A leucine on a surface loop of Toxin Doc, from Novipirellula, lies between helices and close to a pair of aspartates. The starting binder, a nanobody, covers it with a leucine and two phenylalanines of its own.

Target sequence: MIDGILLLAVDDILESHAFQIRAYGGDDGLRDAGLLESAIAQPQASFGGDFLHVFPFEMAAAYLFHLVMNHPFVDGNKRVGLEAALIFLEINEVAIEATDEELVQLVLDTTSSKVTKQDIANFFESHHVSTD

Starting nanobody: QVQLVESGGGLVQAGGSLRLSCAASESISSVNLIGWFRQAPGPEREFVATIISKDDYTYYRNSVKGRFTISRDNAKNTVYLQMNNMKPEDTAVYYCAALKSSEDNPAAVNLYWGQGTQVTVSS

Predicted starting complex, target first:
Amino acid sequence: MIDGILLLAVDDILESHAFQIRAYGGDDGLRDAGLLESAIAQPQASFGGDFLHVFPFEMAAAYLFHLVMNHPFVDGNKRVGLEAALIFLEINEVAIEATDEELVQLVLDTTSSKVTKQDIANFFESHHVSTD
Amino acid sequence: QVQLVESGGGLVQAGGSLRLSCAASESISSVNLIGWFRQAPGPEREFVATIISKDDYTYYRNSVKGRFTISRDNAKNTVYLQMNNMKPEDTAVYYCAALKSSEDNPAAVNLYWGQGTQVTVSS
Repeated sequence: MIDGILLLAVDDILESHAFQIRAYGGDDGLRDAGLLESAIAQPQASFGGDFLHVFPFEMAAAYLFHLVMNHPFVDGNKRVGLEAALIFLEINEVAIEATDEELVQLVLDTTSSKVTKQDIANFFESHHVSTD
Repeated sequence: QVQLVESGGGLVQAGGSLRLSCAASESISSVNLIGWFRQAPGPEREFVATIISKDDYTYYRNSVKGRFTISRDNAKNTVYLQMNNMKPEDTAVYYCAALKSSEDNPAAVNLYWGQGTQVTVSS
């Protein structure tokens, strides 16, 4: 926890990936450990004591974008990237409501460079629901 | 700070076997992931085999599955790579690597590398 924000640990990402490969198939393995380290560092990146990504939606977008685009695993990067973003929002008590089809399209648009990191953040924000 | 020291490299004929060892300066059960990468002539270091420490889950590069086996001995703080039926394309510098969460910031992770050990497979 940093400044009251719950961040994902590397174990959360590794366990998610192992589950995704067991459940859905694909080649296992960590393609590039440095690219994994770099992707996990992005949501908490800071300058002058301030986060570069605004909590919560820009931080969630950083998880999806950097895990997908850095491609640290052999397979499963899309599913892990999406799951990381959703878990981050959930553990910080930020509820979103989107269909599976909308989420799949968001990931596909990310991989094809049709959306920016800010577009991803805007997607999560526009699907934010109050949990009074 | 995790220090990693590889040993067991050398020259082997095609079809032969070698066993690499990686001794860690800390308990290998305290790192999140540990294993082996290799670099042949060329720009990129490639994944070979790793263990996720928490649940002992192993990853293998497809080209080494069935030939290489990663294992660990927690009492000796050592990870092993048993390489069987070796081929000339396995020739590389083999590096031990570990990912470990920072003690001061558990949301941060650090990547540690050994110095590498040369493995050469002659045809």

Structures and outcomes here come from computational prediction, not from measurement. Residues are numbered sequentially along each chain, without an antibody numbering scheme. All replacements are in the binder, and each step is compared with the parent sequence, the best design so far.

## Step 1

Q: What does Y57T/L99I, in CDR2 and CDR3, do?

A: The predicted effect is strongly negative, and the start remains the parent sequence. Tyr57 rests against target Ala18 and Arg22, while Leu99 only grazes target Leu30, Ala33 and Leu36. The variant has no reliable pose. Threonine may be too short to replace the tyrosine, though either replacement could be responsible.

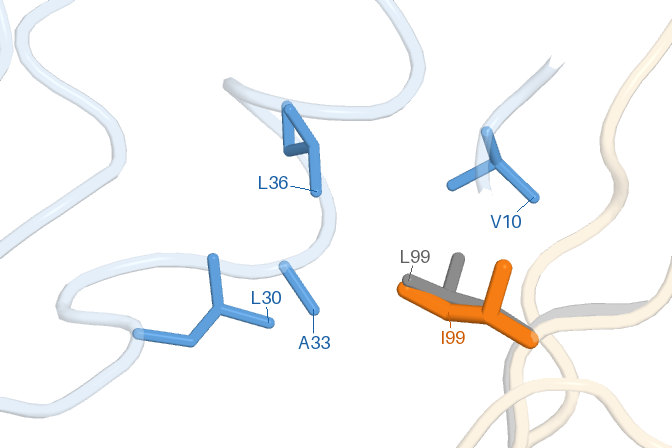
L99I, overlaid on the parent pose near Leu30, Ala33 and Leu36, with the old side chain gray, the new one orange and target residues blue. The close-ups each come from a single predicted structure, whose polar contacts are dashed; some don't hold up in repeat predictions, and the text doesn't count them.

## Step 2

Q: How does V31I/N110S, in CDR1 and CDR3, fare?

A: It is predicted to be beneficial and becomes the parent sequence. Neither valine nor isoleucine at 31 steadily touches the target, and Ser110 brushes target Glu37 as asparagine does. Elsewhere, binder Leu99 gains packing on target Leu36, and binder Asn32 stops packing on Asp11 but keeps their hydrogen bond. These small shifts do not clearly explain the gain.

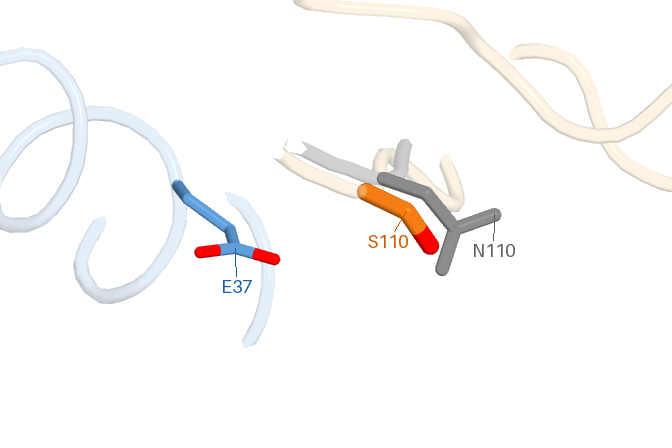
N110S beside target Glu37.

## Step 3

Q: What follows from Y57I/E103S?

A: This pair is predicted to be very harmful and is discarded. No dependable pose emerges. Glu103 in CDR3 has no steady target contact to lose, so suspicion falls on position 57, where isoleucine lacks tyrosine's reach toward the helix bearing target Ala18 and Arg22.

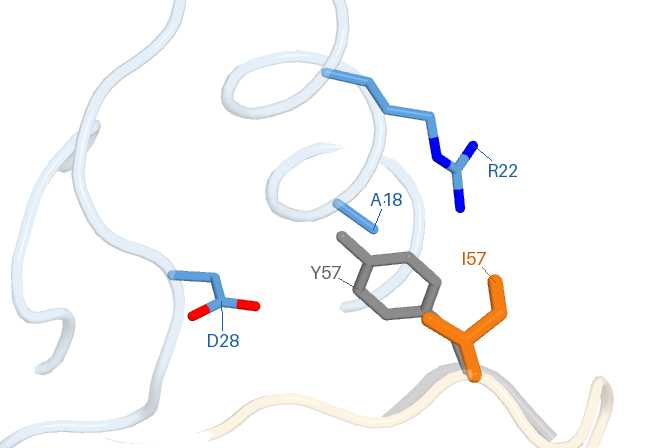
Y57I, overlaid on the parent pose near target Ala18, Arg22 and Asp28.

## Step 4

Q: How does Y57T/S110T compare with the parent sequence?

A: The predicted effect is sharply negative, so neither replacement stays. The model cannot place the binder confidently. Threonine adds just a methyl group at 110, on the fringe of target Glu37, making the loss of Tyr57's packing the likelier cause.

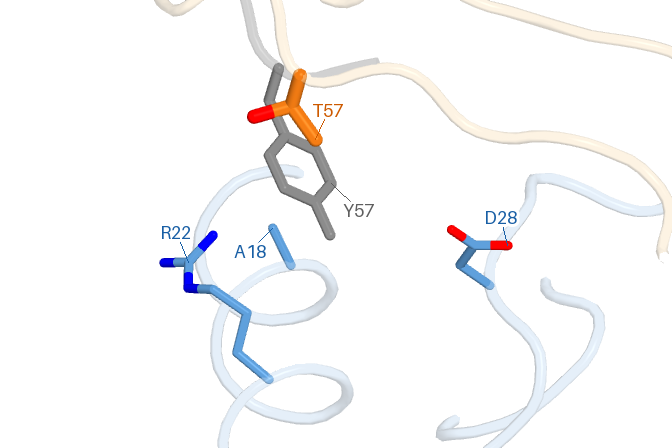
Y57T with target Ala18, Arg22 and Asp28.

## Step 5

Q: What happens with N32H/P106M?

A: The pair is predicted to be highly deleterious and is dropped. Asn32 in CDR1 packs on target Val10 and hydrogen-bonds to Asp11, while Pro106 in CDR3 skims Ala9 and Val10. The variant's pose is uncertain. Histidine may not reproduce the amide's geometry, or removing proline may loosen the loop.

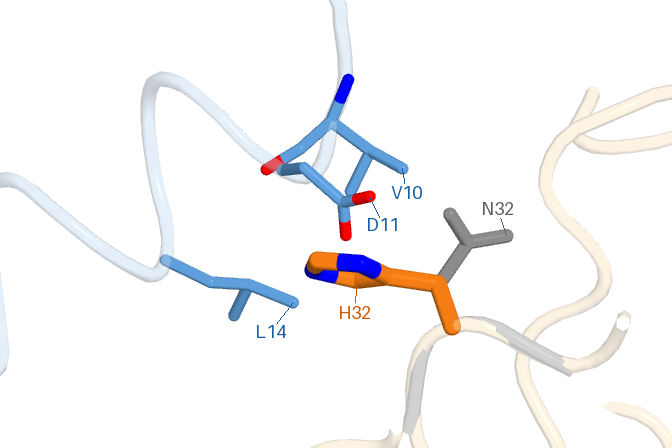
N32H, overlaid on the parent pose near target Val10, Asp11 and Leu14.

## Step 6

Q: What is the effect of Y59F/L111M?

A: A large negative effect is predicted, and the parent sequence stands. Tyr59 in CDR2 hydrogen-bonds to target His17 and packs on His17, Asp28 and Gly29. Leu111 in CDR3 rests on target Ala33, with a backbone hydrogen bond to Glu37. No reliable pose remains. Phenylalanine keeps the bulk without the hydroxyl, and methionine is more flexible than leucine, but their effects cannot be separated.

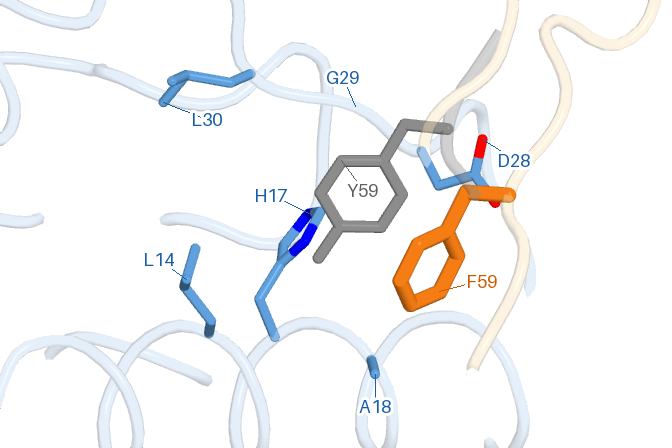
Y59F with target His17, Asp28 and Gly29.

## Step 7

Q: How does Y59K/V109S do?

A: It is predicted to be very harmful and is set aside, with no trustworthy pose. Lysine puts a long, charged chain where Tyr59 meets target His17 and Asp28. Val109 in CDR3 packs on target Glu37 and Ile40, a nonpolar contact that serine would probably fill poorly.

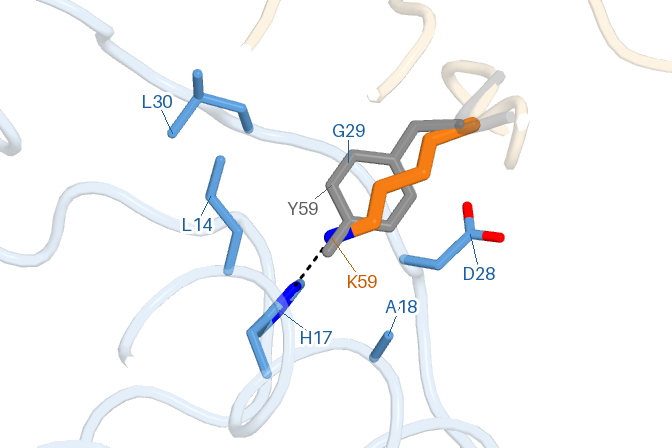
Y59K with target His17, Asp28 and Gly29.

## Step 8

Q: What comes of T58R/A107F?

A: The predicted effect is strongly negative, and neither is kept. Arg58 in CDR2 grazes target Asp28, as threonine does. Phe107 in CDR3 retains alanine's backbone hydrogen bond to target Gln44 and extends its packing from Leu7 to Met1, Ile2, Leu8 and Ala9. The contacts do not explain the loss: touching more of the target need not mean a better fit.

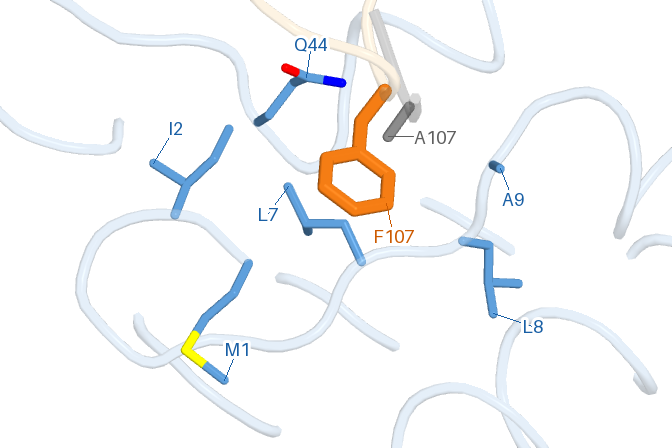
A107F among target Met1, Ile2, Leu7, Leu8, Ala9 and Gln44.

## Step 9

Q: What does Y57F/A107R do?

A: This is predicted to be severely deleterious and is rejected. The binder has no settled pose. Position 57 loses only its hydroxyl, whereas arginine brings bulk and charge to where Ala107 meets the nonpolar target Leu7. Either could matter.

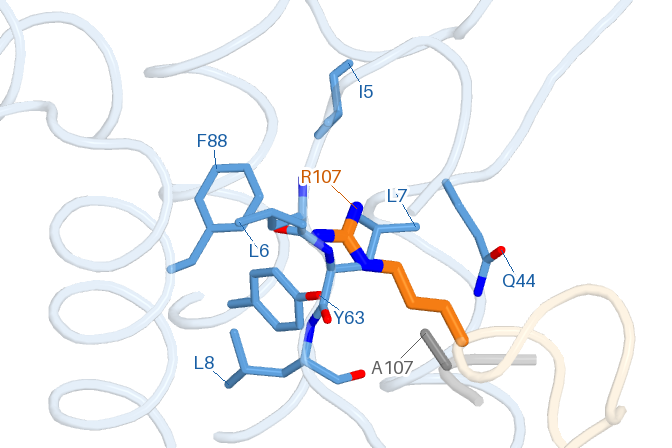
A107R, overlaid on the parent pose near target Leu7, Leu8 and Gln44.

## Step 10

Q: How does T58I/Y59A, within CDR2, fare?

A: The pair is predicted to be very helpful and joins V31I/N110S in the parent sequence. Ile58 still only brushes target Asp28. Ala59 packs on Asp28 but gives up tyrosine's contacts with His17 and Gly29. Binder Tyr57 now packs on Asp28 and hydrogen-bonds to it, while binder Lys65 loses its salt bridge to Asp28 and Leu99 its packing on Leu36. A smaller residue at 59 plausibly lets Tyr57 settle against the aspartate, although Ile58 may contribute.

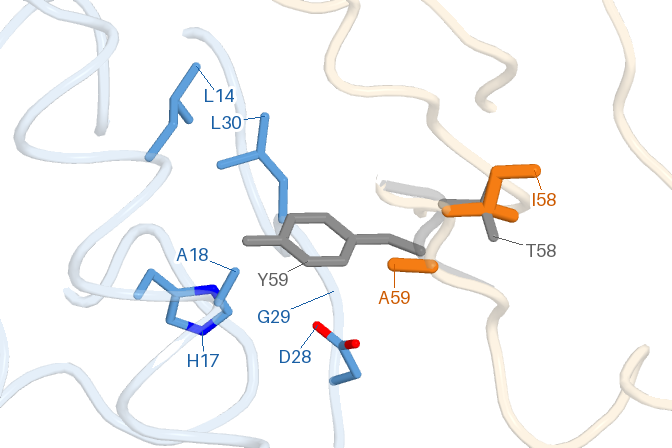
Y59A and T58I with target His17, Asp28 and Gly29.

## Step 11

Q: What results from Y57T/A107D?

A: The predicted effect is heavily negative, leaving the parent sequence unchanged. No credible pose is found. Threonine is unlikely to span target Ala18, Arg22 and Asp28 as Tyr57 does, and aspartate would put a charge against target Leu7.

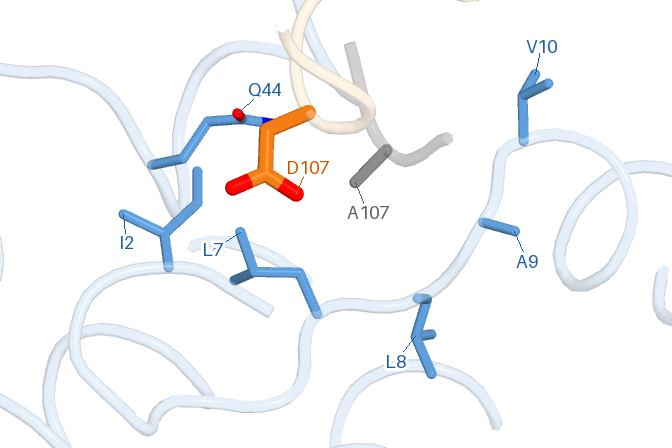
A107D, overlaid on the parent pose near target Leu7, Leu8 and Gln44.

## Step 12

Q: What about Y57F/L99F?

A: It is predicted to be very harmful and is not retained. Phe57 still packs on target Ala18, Arg22 and Asp28 but cannot hydrogen-bond to Asp28. Phe99 packs on target Ala33, Leu36 and Glu37, more firmly engaged than leucine, and binder Phe37 gains contact with Ala33. The missing hydroxyl may outweigh these additions, or the new ring may crowd the interface.

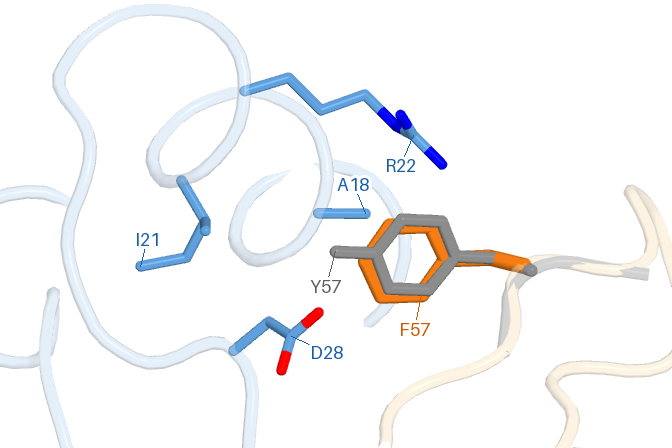
Y57F with target Ala18, Ile21, Arg22 and Asp28.

## Step 13

Q: How does N32W/L111V perform?

A: The prediction is strongly deleterious, and the pair is dropped. The pose becomes unreliable. Tryptophan is probably too large to mimic Asn32 against target Val10 and Asp11, and the shorter valine may not reach target Ala33 as Leu111 does.

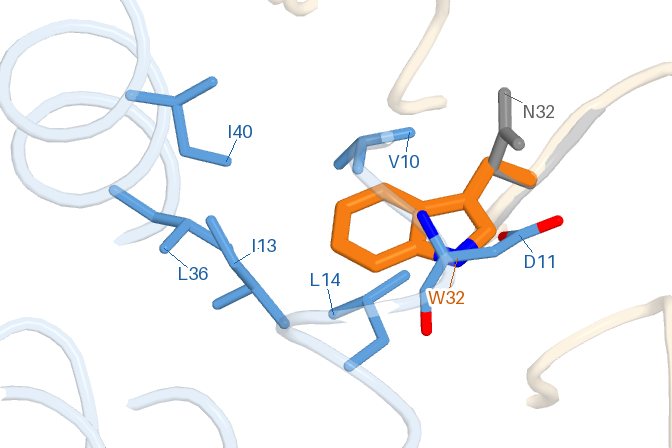
N32W, overlaid on the parent pose near target Val10, Asp11 and Leu14.

## Step 14

Q: What is the result of L33A/I52V, in CDR1 and CDR2?

A: Its predicted effect is strongly negative, so the parent sequence holds. Leu33 packs on target Leu14 and Leu30, and Ile52 also meets Leu14. The variant has no convincing pose. Trimming both side chains probably leaves this hydrophobic patch underfilled.

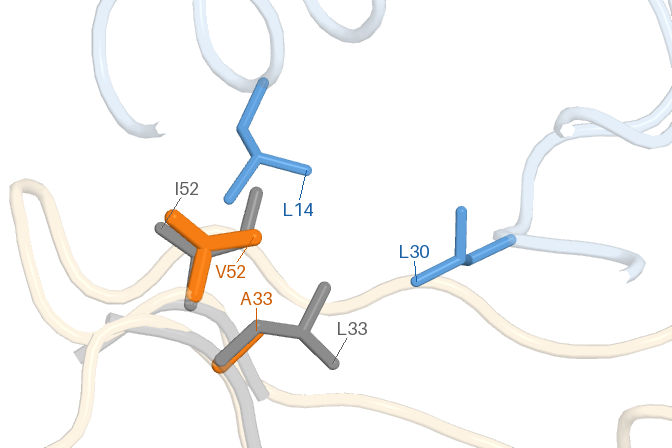
L33A and I52V with target Leu14 and Leu30.

## Step 15

Q: What does P106F/V109L, within CDR3, bring?

A: It is predicted to be highly deleterious and is discarded. Phe106 packs on target Ala9, but the backbone hydrogen bond that Pro106 makes with Val10 in this parent sequence disappears. Leu109 keeps valine's contacts with target Val10 and Glu37 yet loses Ile40. The larger side chains may push the loop out of position.

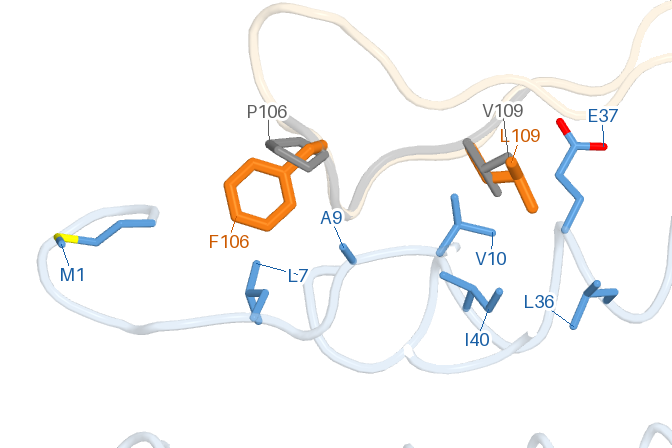
V109L and P106F with target Ala9, Val10, Glu37 and Ile40.

## Step 16

Q: What happens with Y57F/L99W?

A: A large negative effect is predicted, and neither replacement stays. The model finds no dependable pose. Phenylalanine cannot supply Tyr57's hydrogen bond to target Asp28, and tryptophan may overfill the space beside target Leu30, Ala33 and Leu36.

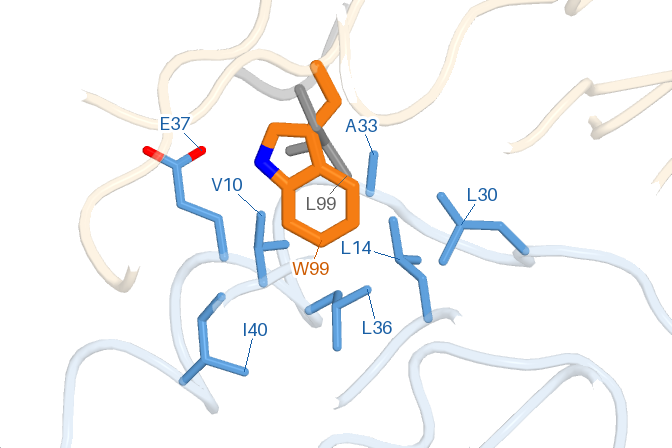
L99W, with target Leu30, Ala33, Leu36 and Glu37.

## Step 17

Q: How does Y57I/A59H turn out?

A: The pair is predicted to be very harmful and is rejected. Ile57 only grazes target Ala18, losing Arg22 and Asp28. His59 adds target Gly29 to alanine's contact with Asp28. Elsewhere, binder Asp55 lies near the like-charged target Glu15, and Pro106 loses its backbone bond to Val10. This suggests a disturbance reaching beyond CDR2.

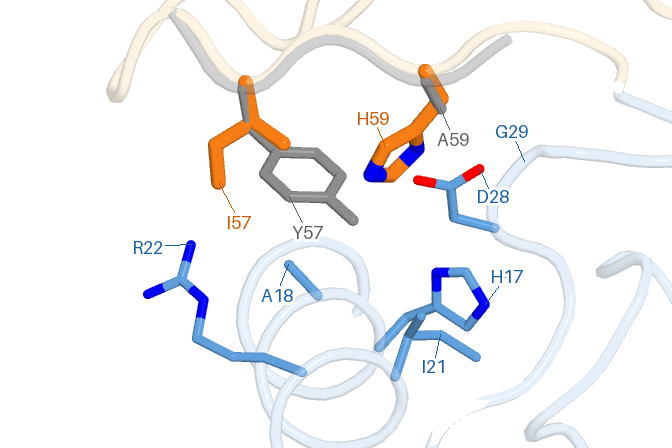
Y57I and A59H with target Ala18, Arg22, Asp28 and Gly29.

## What the target wants

The best design carries V31I/T58I/Y59A/N110S. It is predicted to be far better than the start, with a confidently modelled interface.

Final nanobody: QVQLVESGGGLVQAGGSLRLSCAASESISSINLIGWFRQAPGPEREFVATIISKDDYIAYRNSVKGRFTISRDNAKNTVYLQMNNMKPEDTAVYYCAALKSSEDNPAAVSLYWGQGTQVTVSS

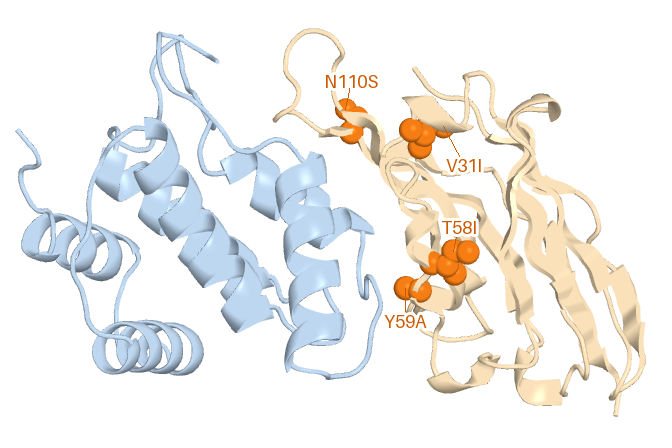
The final complex, with the target pale blue, the binder pale orange and side chains that differ from the start as orange spheres.

Replacements come in pairs, so preferences at single positions are inferences. The predictions favor hydrophobic cover for target Leu14 and Leu30, supplied by binder Leu33, Phe37, Phe47 and Ile52. They favor tyrosine at 57, with its ring against target Ala18 and Arg22 and its hydroxyl on Asp28, alongside Ile58 and a small Ala59. Every variant lacking Tyr57 fares much worse.

In CDR3 they favor Pro106, a compact Ala107 against target Leu7, Val109 against Val10 and Ile40, and Leu111 against Ala33, secured by backbone hydrogen bonds to target Val10, Gln44 and Glu37. Binder Asn32 pairs with target Asp11. The untested Lys54, Asn62 and Asn105 provide polar partners for target Glu15, Asp27 and Gln44, respectively.

The predictions argue against replacing Tyr57, trimming the hydrophobic patch, putting rings at 32 or 106, or adding bulk or charge at 107.